# Side-chain changes in an antibody Fv modelled against a Sphingobacterium protein

The target was a LysR substrate-binding domain-containing protein from an unclassified Sphingobacterium.

Target sequence: MENGKLDLGIMRAPIYSNELLTTPLFEDPMVIVGPSQVEFNSINFFNESFISFNQKYASEYHRLVINTCNRMGFEPKIVHQSNSMSSILELVAQGLGLAVVPYSTIKQYPHLNLKIMKLEIMDSKTEVILVSNIKSKNSALGEFIACIQKEYIDFNAS

Starting Fv, numbered sequentially along each chain: VH: QVQLQESGPGLVKPSETLSLTCAVSGYSISDFYILGWIRQPPGKGLEWIGSIYSDGSTNYNPSLKSRVTISVDTSKNQFSLKLSSVTAADTAVYYCAGNGPGRVGLYNWGQGTLVTVSS VL: QSVLTQPPSVSAAPGQKVTISCSGSSSNLDKYAFSWYQQLPGTAPKRLIYDSKRRSSGIPDRFSGSKSGTSATLGITGLQTGDEADYYCGTLENPRSWVFGGGTKLEIK

Structure prediction before any mutation:
């Protein structure tokens, strides 16, 4: 049995496997994003259109979005469901609606002019984790994980 | 510092309209997300009367909604409550309250004003 | 029914712990976050807890909140005489309609 595959991966929690170790990188709070000209203090979220992931493909994320909105005191009117974050954010930038997304995802699309509203509910978030093989004997893996943790902390702190 | 202050007549006759104003200082009313009115009859609990959102839409307590009007005057940095056809049961301390966007619940409260309905 | 039910009163000695329950009867209440308000005698309510478990700025960590289904609990530890007040829970009854519990008087004996 060849074990030449990668020793390490990065993903969003949760996962279950007794063959994998998880090392937390950071927690990524949910925010509301709108087009650059939106005035969040001049709208009523019950009346706004929201763009989200397809419920059938990302049901846990969809539930997180719905729960976030409910905890903020409204039920979102989801008018479009997409299978990619880039499509969601592009539609938001074009003025077709608002979206609830992890804060860090916006940094991946710097060419989009978006406006962000941070939320009081800090525990509405995704967790990004390092996943490694529990059986890995690579002695450099621990130092590599520490380096990745530092790079992700520095990048997301900016 | 954000401050909300209720004002209006302390005594209203039965069948007339109770009219209150909430003045906002230290914050532009155009920056709020939700503003509301809550009342408390003497010795009793809190009762939500209604709210107005930043887009001008309103929600009213169903038990009161036929008698309630809430409106905003951004030029005066104020919002108001009108409660028509009052009875003695409408005697209460009336509070205004509100929040900006991204906040949860009713964070900022006025000090309250007692309105007595009596002939 | 959509009413929030609180005990009318609770009491405890200084330094002790108390919990105040808020029981909701509507299934819609499992969707929405609870807030808790403290009303000292002769004053306006002050928000203690929002999002069911988050303390407002300046509220000591001896105040805590939790939610289970359609019910919420306020916990107060290290009771002080200044904690003697009425306590209200509040939440959305439905997407556009707010509701408060009947209130609980905390007596420090």
């Amino acid at each position: 049995m060849e074990n030449g595959k990668l020793d390490l991966g990065i993903m969003r929690a949760p996962i279950y496997s007794n063959e994998l170790l998880t090392t937390p990188l950071f927690e990524d709070p949910m925010v509301i994003v709108g087009p650059s000209q939106v005035e969040f203090n001049s709208i009523n979220f019950f009346n706004e259109s929201f763009i989200s992931f397809n419920q059938k493909y990302a049901s846990e994320y969809h539930r997180l979005v719905i729960n976030t909105c409910n905890r903020m005191g409204f039920e979102p009117k989801i008018v479009h469901q997409s299978n990619s974050m880039s499509s969601i954010l592009e539609l938001v930038a074009q003025g077709l609606g608002l979206a609830v997304v992890p804060y860090s995802t916006i940094k991946q699309y710097p060419h989009l002019n978006l406006k962000i509203m941070k939320l009081e509910i800090m525990d509405s978030k995704t967790e990004v984790i390092l996943v490694s093989n529990i059986k890995s004997k690579n002695s450099a893996l621990g130092e590599f994980i520490a380096c990745i943790q530092k790079e992700y902390i520095d990048f997301n702190a900016s | 510092q954000v401050q909300l202050q209720e004002s209006g007549p302390g005594l209203v006759k039965p069948s007339e309209t109770l009219s209150l104003t909430c003045a906002v200082s230290g914050y532009s009313i155009s920056d709020f997300y939700i503003l509301g009115w809550i009342r408390q009859p003497p010795g009793k609990g809190l009762e939500w009367i209604g709210s107005i959102y930043s887009d001008g839409s309103t929600n009213y307590n169903p038990s009161l909604k036929s008698r309630v009007t809430i409106s905003v005057d951004t030029s005066k940095n104020q919002f108001s409550l009108k409660l028509s056809s009052v009875t003695a049961a409408d005697t209460a301390v009336y509070y205004c309250a509100g929040n900006g966007p991204g906040r949860v619940g009713l964070y900022n409260w006025g000090q309250g004003t007692l309105v007595t309905v009596s002939s | 029914q959509s009413v929030l039910t609180q005990p009318p009163s609770v009491s405890a000695a200084p330094g002790q712990k108390v919990t105040i329950s808020c029981s909701g009867s509507s299934s819609n209440l499992d969707k929405y976050a609870f807030s808790w308000y403290q009303q000292l005698p002769g004053t306006a309510p002050k928000r203690l807890i929002y999002d069911s478990k988050r303390r407002s700025s300046g509220i000591p960590d001896r105040f805590s909140g939790s939610k289970s289904g359609t019910s919420a609990t306020l916990g107060i530890t290290g009771l002080q005489t200044g904690d003697e007040a009425d306590y209200y829970c509040g939440t959305l009854e439905n997407p556009r309609s707010w509701v408060f519990g009947g209130g609980t008087k905390l007596e420090i004996k």

All structures and outcomes below were predicted by computation, and none was verified by measurement.

## Round 1. Heavy-chain S54->K/P101->F

Heavy-chain S54, in CDR-H2, had hydrogen-bonded to the backbone of target N41 and I43 and touched S42. Heavy-chain P101, in CDR-H3, had rested on target F40 and N41. The predicted binding call for S54->K/P101->F was a large loss, and the starting design was kept. The variant could not be placed reliably. Either larger side chain may have crowded the surface around target N41, but their effects were not separated.

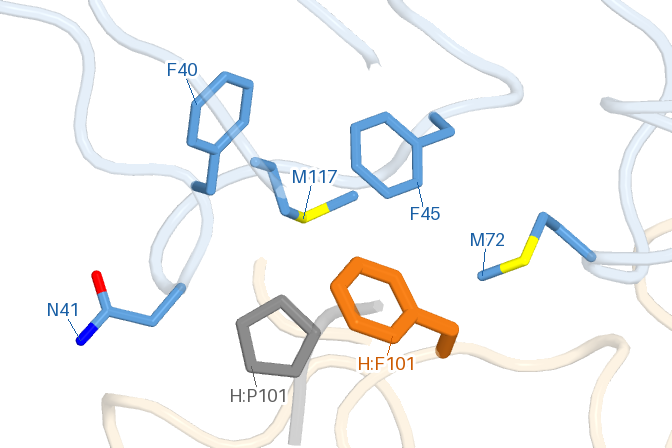
Heavy-chain P101->F overlaid on the earlier pose, with the old side chain in gray, the new one in orange and target F40, N41, F45, M72 and M117 in blue. Only one of the repeated predictions is pictured each time, with dashes for its possible hydrogen bonds; the text counts only contacts that most of the models share.

## Round 2. Heavy-chain Y53->R

Heavy-chain Y53, in CDR-H2, had lain against target N44. The Y53->R variant was predicted to bind about as well as the best design so far, and was not adopted. The arginine touched target F46 instead. Heavy-chain D55 exchanged its hydrogen bond to target N47 for one to N44, and heavy-chain S54 lost its bond to the target I43 backbone. These gains and losses probably offset each other.

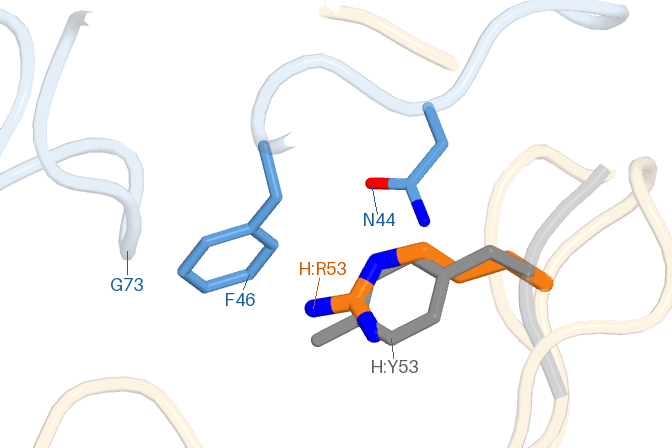
Heavy-chain Y53->R with target N44, F46 and G73.

## Round 3. Heavy-chain S54->M/light-chain K31->Y

Heavy-chain S54 had bonded to the target backbone at N41 and I43, while light-chain K31, in CDR-L1, had touched target N70 and formed a salt bridge with E75. It seemed that S54->M/K31->Y left predicted affinity far lower, and the pair was dropped. No dependable binding geometry emerged. Losing the small hydroxyl side chain, the positive charge or both could have been responsible.

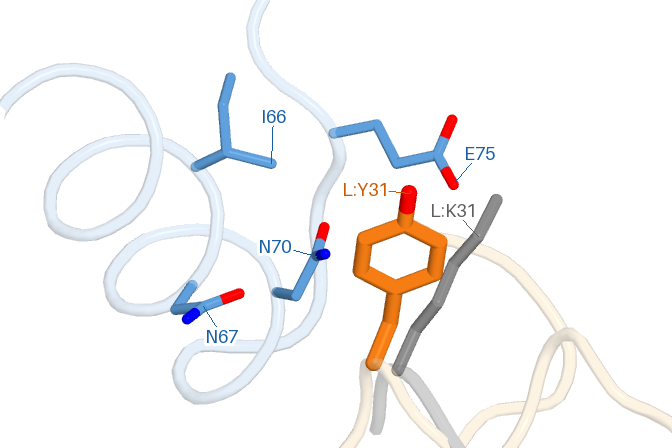
Light-chain K31->Y overlaid on the earlier pose, with target I66, N67, N70 and E75.

## Round 4. Heavy-chain D31->S

Heavy-chain D31, in CDR-H1, had hydrogen-bonded to target N41. The computed verdict on D31->S was a greatly impaired binder, so the aspartate stayed. The variant's position on the target was uncertain. Serine is shorter and uncharged, and may have been unable to reach target N41 in this design.

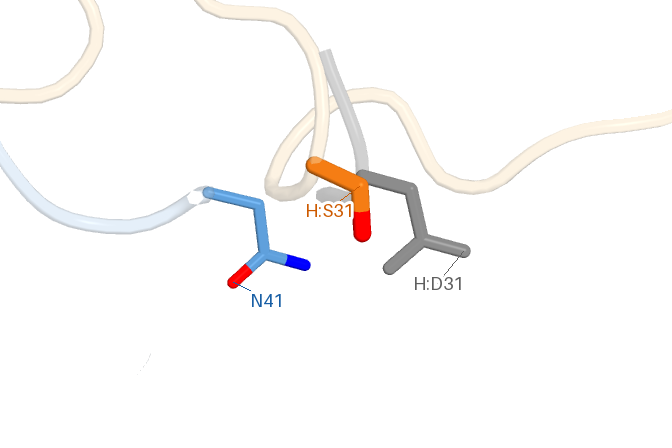
Heavy-chain D31->S overlaid on the earlier pose, beside target N41.

## Round 5. Light-chain P95->M/R96->I

Light-chain P95 and R96, in CDR-L3, had both contacted target F46, and the proline had also touched target E75. The takeaway for P95->M/R96->I was that predicted binding deteriorated, and neither change was kept. New contacts could not be assigned with confidence. Removing proline may have loosened the loop, although the loss of arginine could equally have mattered.

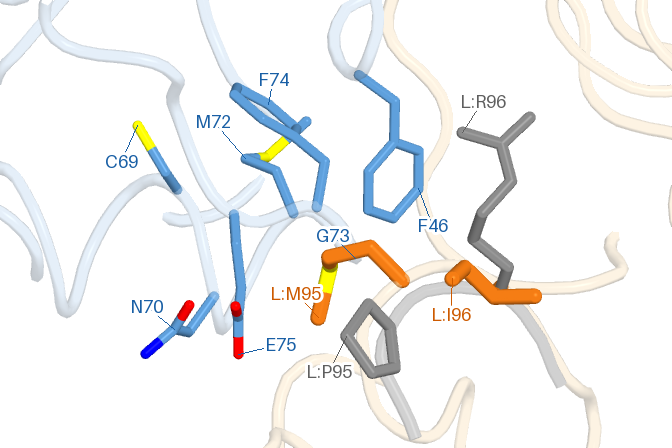
Light-chain P95->M/R96->I overlaid on the earlier pose, with target F46, C69, N70 and M72 through E75.

## Round 6. Heavy-chain P101->L

Heavy-chain P101, which had sat against target F40 and N41, was now changed alone. P101->L greatly weakened modelled binding to the target and was discarded. The model did not settle on a convincing complex. As with phenylalanine in round 1, the side chain may have extended too far for the available space.

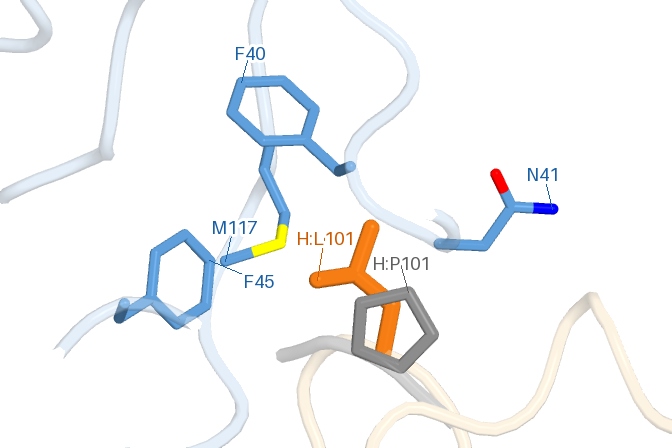
Heavy-chain P101->L overlaid on the earlier pose, with target F40, N41, F45 and M117.

## Round 7. Light-chain Y32->D

Light-chain Y32, in CDR-L1, had leaned on target N70 and hydrogen-bonded to E75. For Y32->D, the predicted binding call was a large loss, and tyrosine was retained. No trustworthy pose was obtained. Aspartate removed the ring and would have brought a negative charge near target E75, either of which could have been costly.

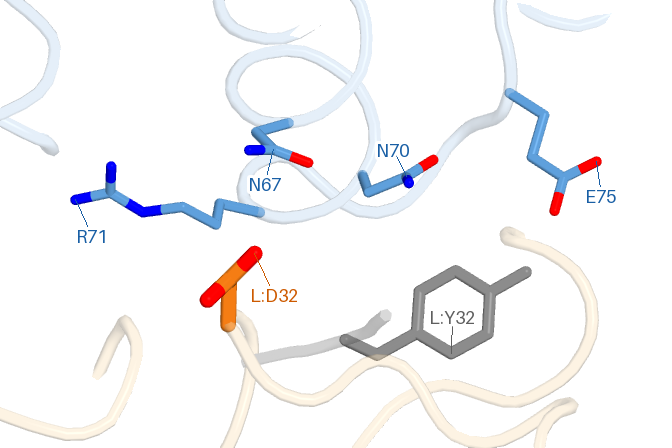
Light-chain Y32->D overlaid on the earlier pose, with target N67, N70, R71 and E75.

## Round 8. Heavy-chain D55->L/light-chain D51->N

Heavy-chain D55, in CDR-H2, had contacted target I43 and N44 and hydrogen-bonded to N47. Light-chain D51, in CDR-L2, had formed a salt bridge with target R71, touched I121 and lain near the like charge of D123. Against the best design so far, the D55->L/D51->N variant was predicted to bind far more weakly and was set aside. Its contacts remained unresolved. Losing the salt bridge may have outweighed any relief of repulsion, but the leucine could also have contributed.

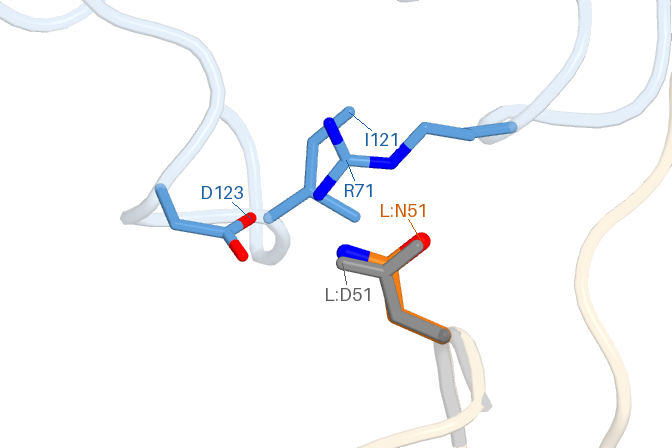
Light-chain D51->N overlaid on the earlier pose, with target R71, I121 and D123.

## Round 9. Heavy-chain Y33->V

Heavy-chain Y33, in CDR-H1, had packed against target F45 and hydrogen-bonded to its backbone. Y33->V appeared to leave computed affinity lower and was not carried forward. The modelled arrangement was unreliable, but valine presumably lacked both the reach and the hydroxyl needed for those interactions.

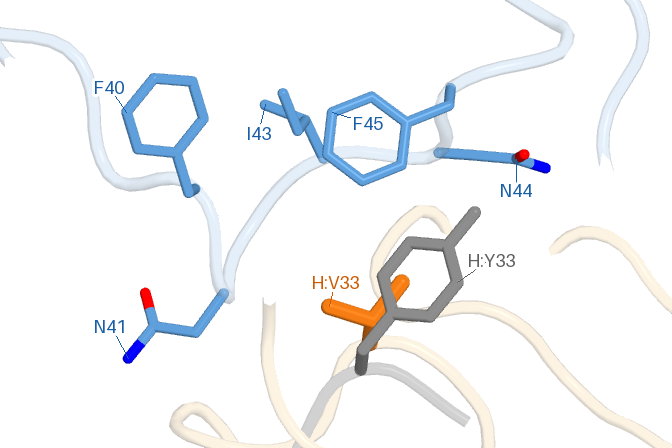
Heavy-chain Y33->V with target F40, N41, I43, N44 and F45.

## Round 10. Light-chain Y32->F

This change removed only the hydroxyl of light-chain Y32, which had touched target N70 and bonded to E75. The predicted verdict on Y32->F was a roughly equivalent binder, and the starting design remained the best design so far. Phenylalanine kept the contact with target N70 without the hydrogen bond. Together with round 7, this suggested that the ring mattered more than its hydroxyl.

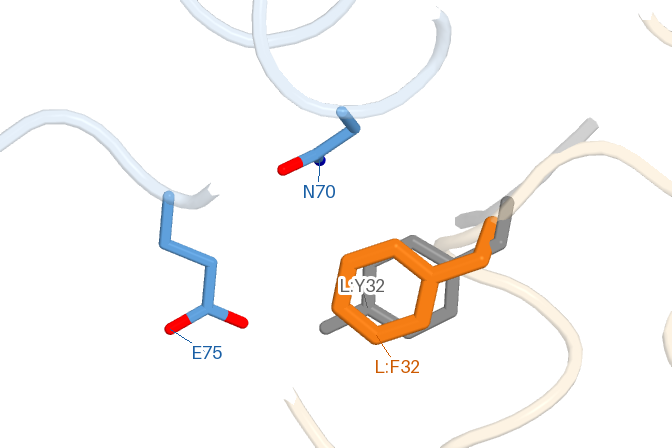
Light-chain Y32->F with target N70 and E75.

## Round 11. Heavy-chain D55->Y

Heavy-chain D55 had lain along target I43 and N44, with a hydrogen bond to N47. The takeaway for D55->Y was that predicted binding improved, and this variant became the best design so far.

The tyrosine covered target S42, I43 and N44 and hydrogen-bonded to N44. Heavy-chain Y33 gained contact with target N41, and its hydrogen bond moved from the backbone of target F45 to that of I43. Heavy-chain D31 lost its bond to target N41, and heavy-chain Y53 no longer touched target N44. The broad ring probably fitted this stretch of the target well enough to outweigh those losses.

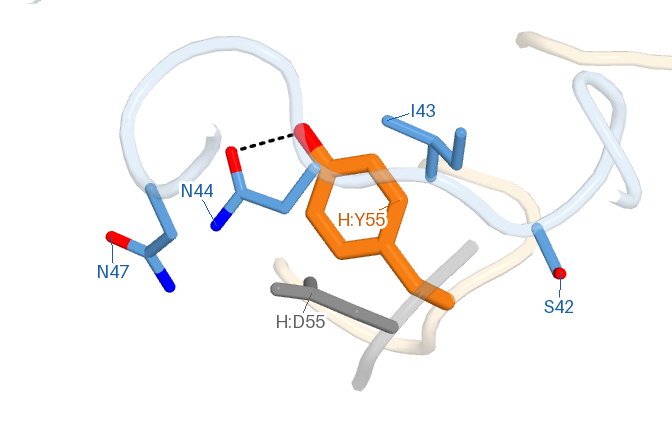
Heavy-chain D55->Y with target S42, I43, N44 and N47.

## Round 12. Light-chain K31->Y

In the design now carrying heavy-chain Y55, light-chain K31 had still touched target N70 and paired with E75. K31->Y sharply weakened predicted binding and was rejected. Although the variant had no well-defined pose, loss of the salt bridge and the bulk of the ring were plausible causes. The same change may therefore have contributed to the result of round 3.

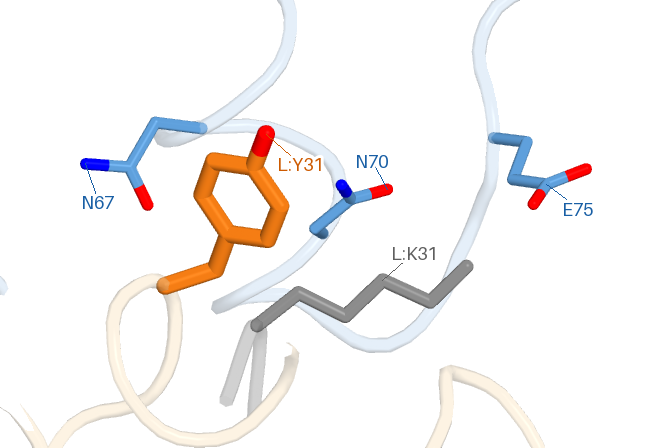
Light-chain K31->Y with target N67, N70 and E75.

## Round 13. Heavy-chain S30->Y/light-chain R54->T

Heavy-chain S30, in CDR-H1, had hydrogen-bonded through its backbone to target N41, and light-chain R54, in CDR-L2, had rested on target M122. The computed binding call for S30->Y/R54->T was a large loss, and both original residues stayed. The interface could not be modelled with confidence. Tyrosine may have displaced the heavy-chain loop, or threonine may have fallen short of target M122; neither was tried alone.

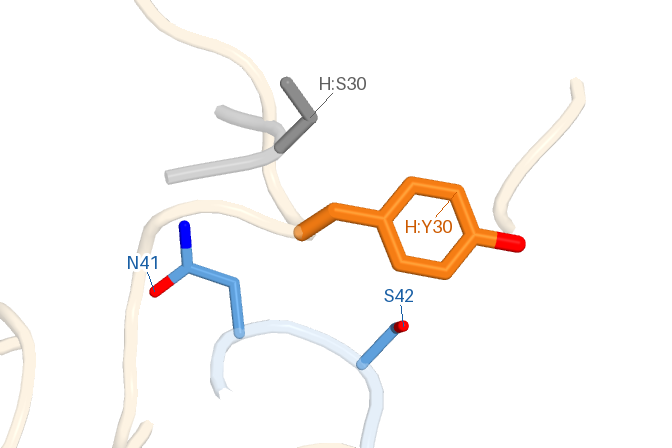
Heavy-chain S30->Y with target N41 and S42.

## Round 14. Light-chain K31->Q/L92->T

Light-chain K31 had engaged target N70 and E75, and light-chain L92, in CDR-L3, had touched target G73. Compared with the best design so far, the K31->Q/L92->T variant was expected to bind more weakly and was not kept. Its placement was again doubtful. Glutamine, like tyrosine, could not form a salt bridge with target E75, which may have contributed, as might poorer packing by the smaller threonine.

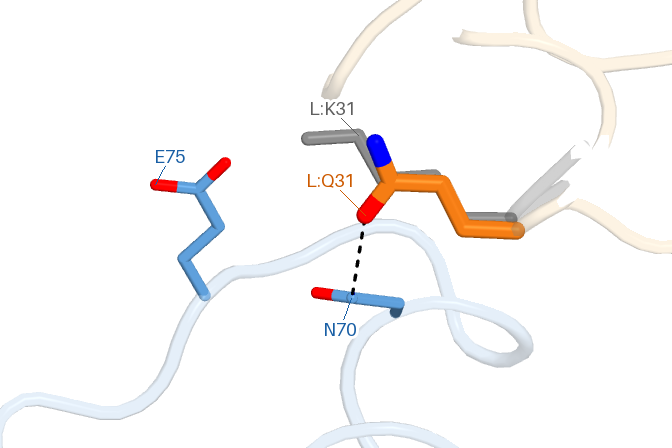
Light-chain K31->Q with target N70 and E75.

## Round 15. Heavy-chain P101->V/light-chain Y50->R

By this stage heavy-chain P101 touched only target N41, while light-chain Y50, in the framework, lay against target E120. It seemed that P101->V/Y50->R left predicted affinity far higher, and both changes entered the best design so far.

The valine contacted target F40, N41, F45 and M117, and the arginine remained against target E120. Heavy-chain V104 gained packing with target E120, light-chain Y32 reached target G73, and light-chain A33 formed a backbone-to-backbone hydrogen bond with target R71. Heavy-chain Y55 gave up its contact with target S42 and its bond to N44, and light-chain K53 lost contact with target D123.

Compact, branched valine may have fitted a hydrophobic patch too tight for leucine or phenylalanine. Arginine may have complemented the charge of target E120, although it formed no modelled salt bridge. The gain could not be assigned to either change alone.

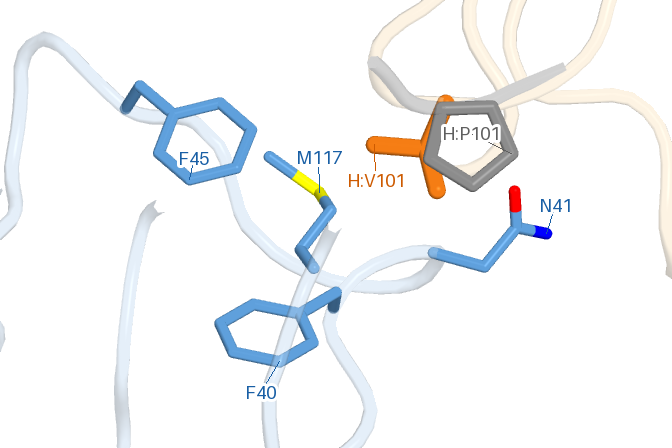
Heavy-chain P101->V with target F40, N41, F45 and M117.

## Round 16. Heavy-chain Y55->D

Heavy-chain Y55, which had rested on target I43 and N44, was returned to its starting identity. The modelled verdict on Y55->D was a greatly impaired binder, so tyrosine stayed.

The aspartate touched target N44 and hydrogen-bonded to N44 and N47, but did not pack against I43. Heavy-chain S54 and S57 gained bonds to the target I43 backbone and N44, respectively, and light-chain Y32 regained target N70. However, target N41 lost its bonds to the backbones of heavy-chain S30 and F32 and its contact with heavy-chain Y33. The ring's packing and the hold on N41 apparently mattered more than the new hydrogen bonds.

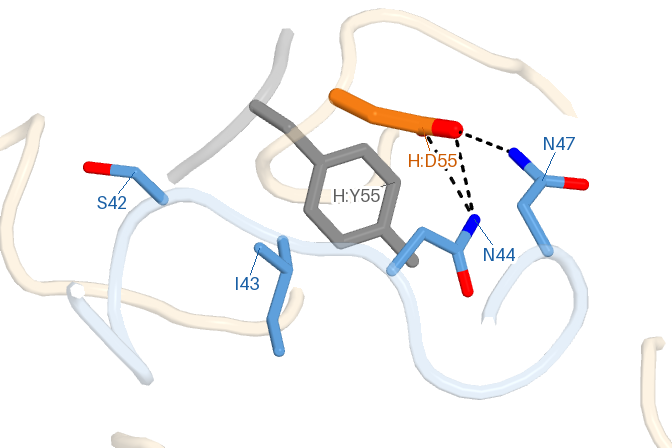
Heavy-chain Y55->D with target S42, I43, N44 and N47.

## Round 17. Heavy-chain Y55->I

Isoleucine replaced heavy-chain Y55, whose ring had covered target I43 and N44. Y55->I greatly weakened predicted binding and was discarded. No credible pose was found. Hydrophobicity alone seemed insufficient here, perhaps because a short, branched side chain could not reproduce the reach and flat face of tyrosine.

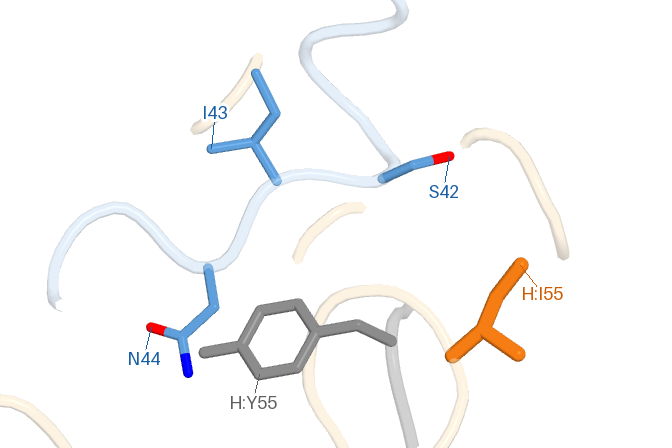
Heavy-chain Y55->I overlaid on the earlier pose, with target S42, I43 and N44.

## The final design and the target's preferences

The best design overall came from round 15 and carried heavy-chain D55->Y/P101->V and light-chain Y50->R. It was predicted to bind far better than the starting design, with moderate confidence in the modelled interface.

Final Fv: VH: QVQLQESGPGLVKPSETLSLTCAVSGYSISDFYILGWIRQPPGKGLEWIGSIYSYGSTNYNPSLKSRVTISVDTSKNQFSLKLSSVTAADTAVYYCAGNGVGRVGLYNWGQGTLVTVSS VL: QSVLTQPPSVSAAPGQKVTISCSGSSSNLDKYAFSWYQQLPGTAPKRLIRDSKRRSSGIPDRFSGSKSGTSATLGITGLQTGDEADYYCGTLENPRSWVFGGGTKLEIK

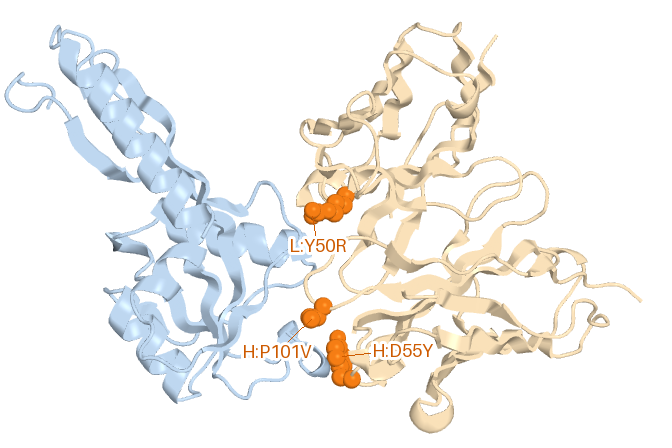
The whole final complex, with the target in pale blue, the binder in pale orange and the side chains that differ from the start as orange spheres.

Around target F40 to F45, the predictions favored aromatic packing and backbone hydrogen bonds. The clearest preference was for tyrosine at heavy-chain 55, over target I43 and N44. Tyrosine was also favored at heavy-chain 33, against target F45, while the CDR-H1 backbone held target N41. Compact, hydrophobic valine at heavy-chain 101 and arginine at light-chain 50 were favored as a pair.

Elsewhere, the final model relied on complementary charges. Heavy-chain R103 and light-chain R47, neither of which was varied, paired with target E120, and light-chain D51 paired with target R71. The predictions also favored an aromatic ring at light-chain 32 and lysine at light-chain 31, although the lysine's salt bridge to target E75 was absent from the final model.

The predictions argued against leucine at heavy-chain 101, aspartate or isoleucine at heavy-chain 55, valine at heavy-chain 33, tyrosine at light-chain 31, aspartate at light-chain 32 and, in the starting design, serine at heavy-chain 31. Enlarging heavy-chain S30 or S54, neutralizing light-chain D51, shortening light-chain R54 and altering CDR-L3 were also disfavored, but only as parts of combined changes.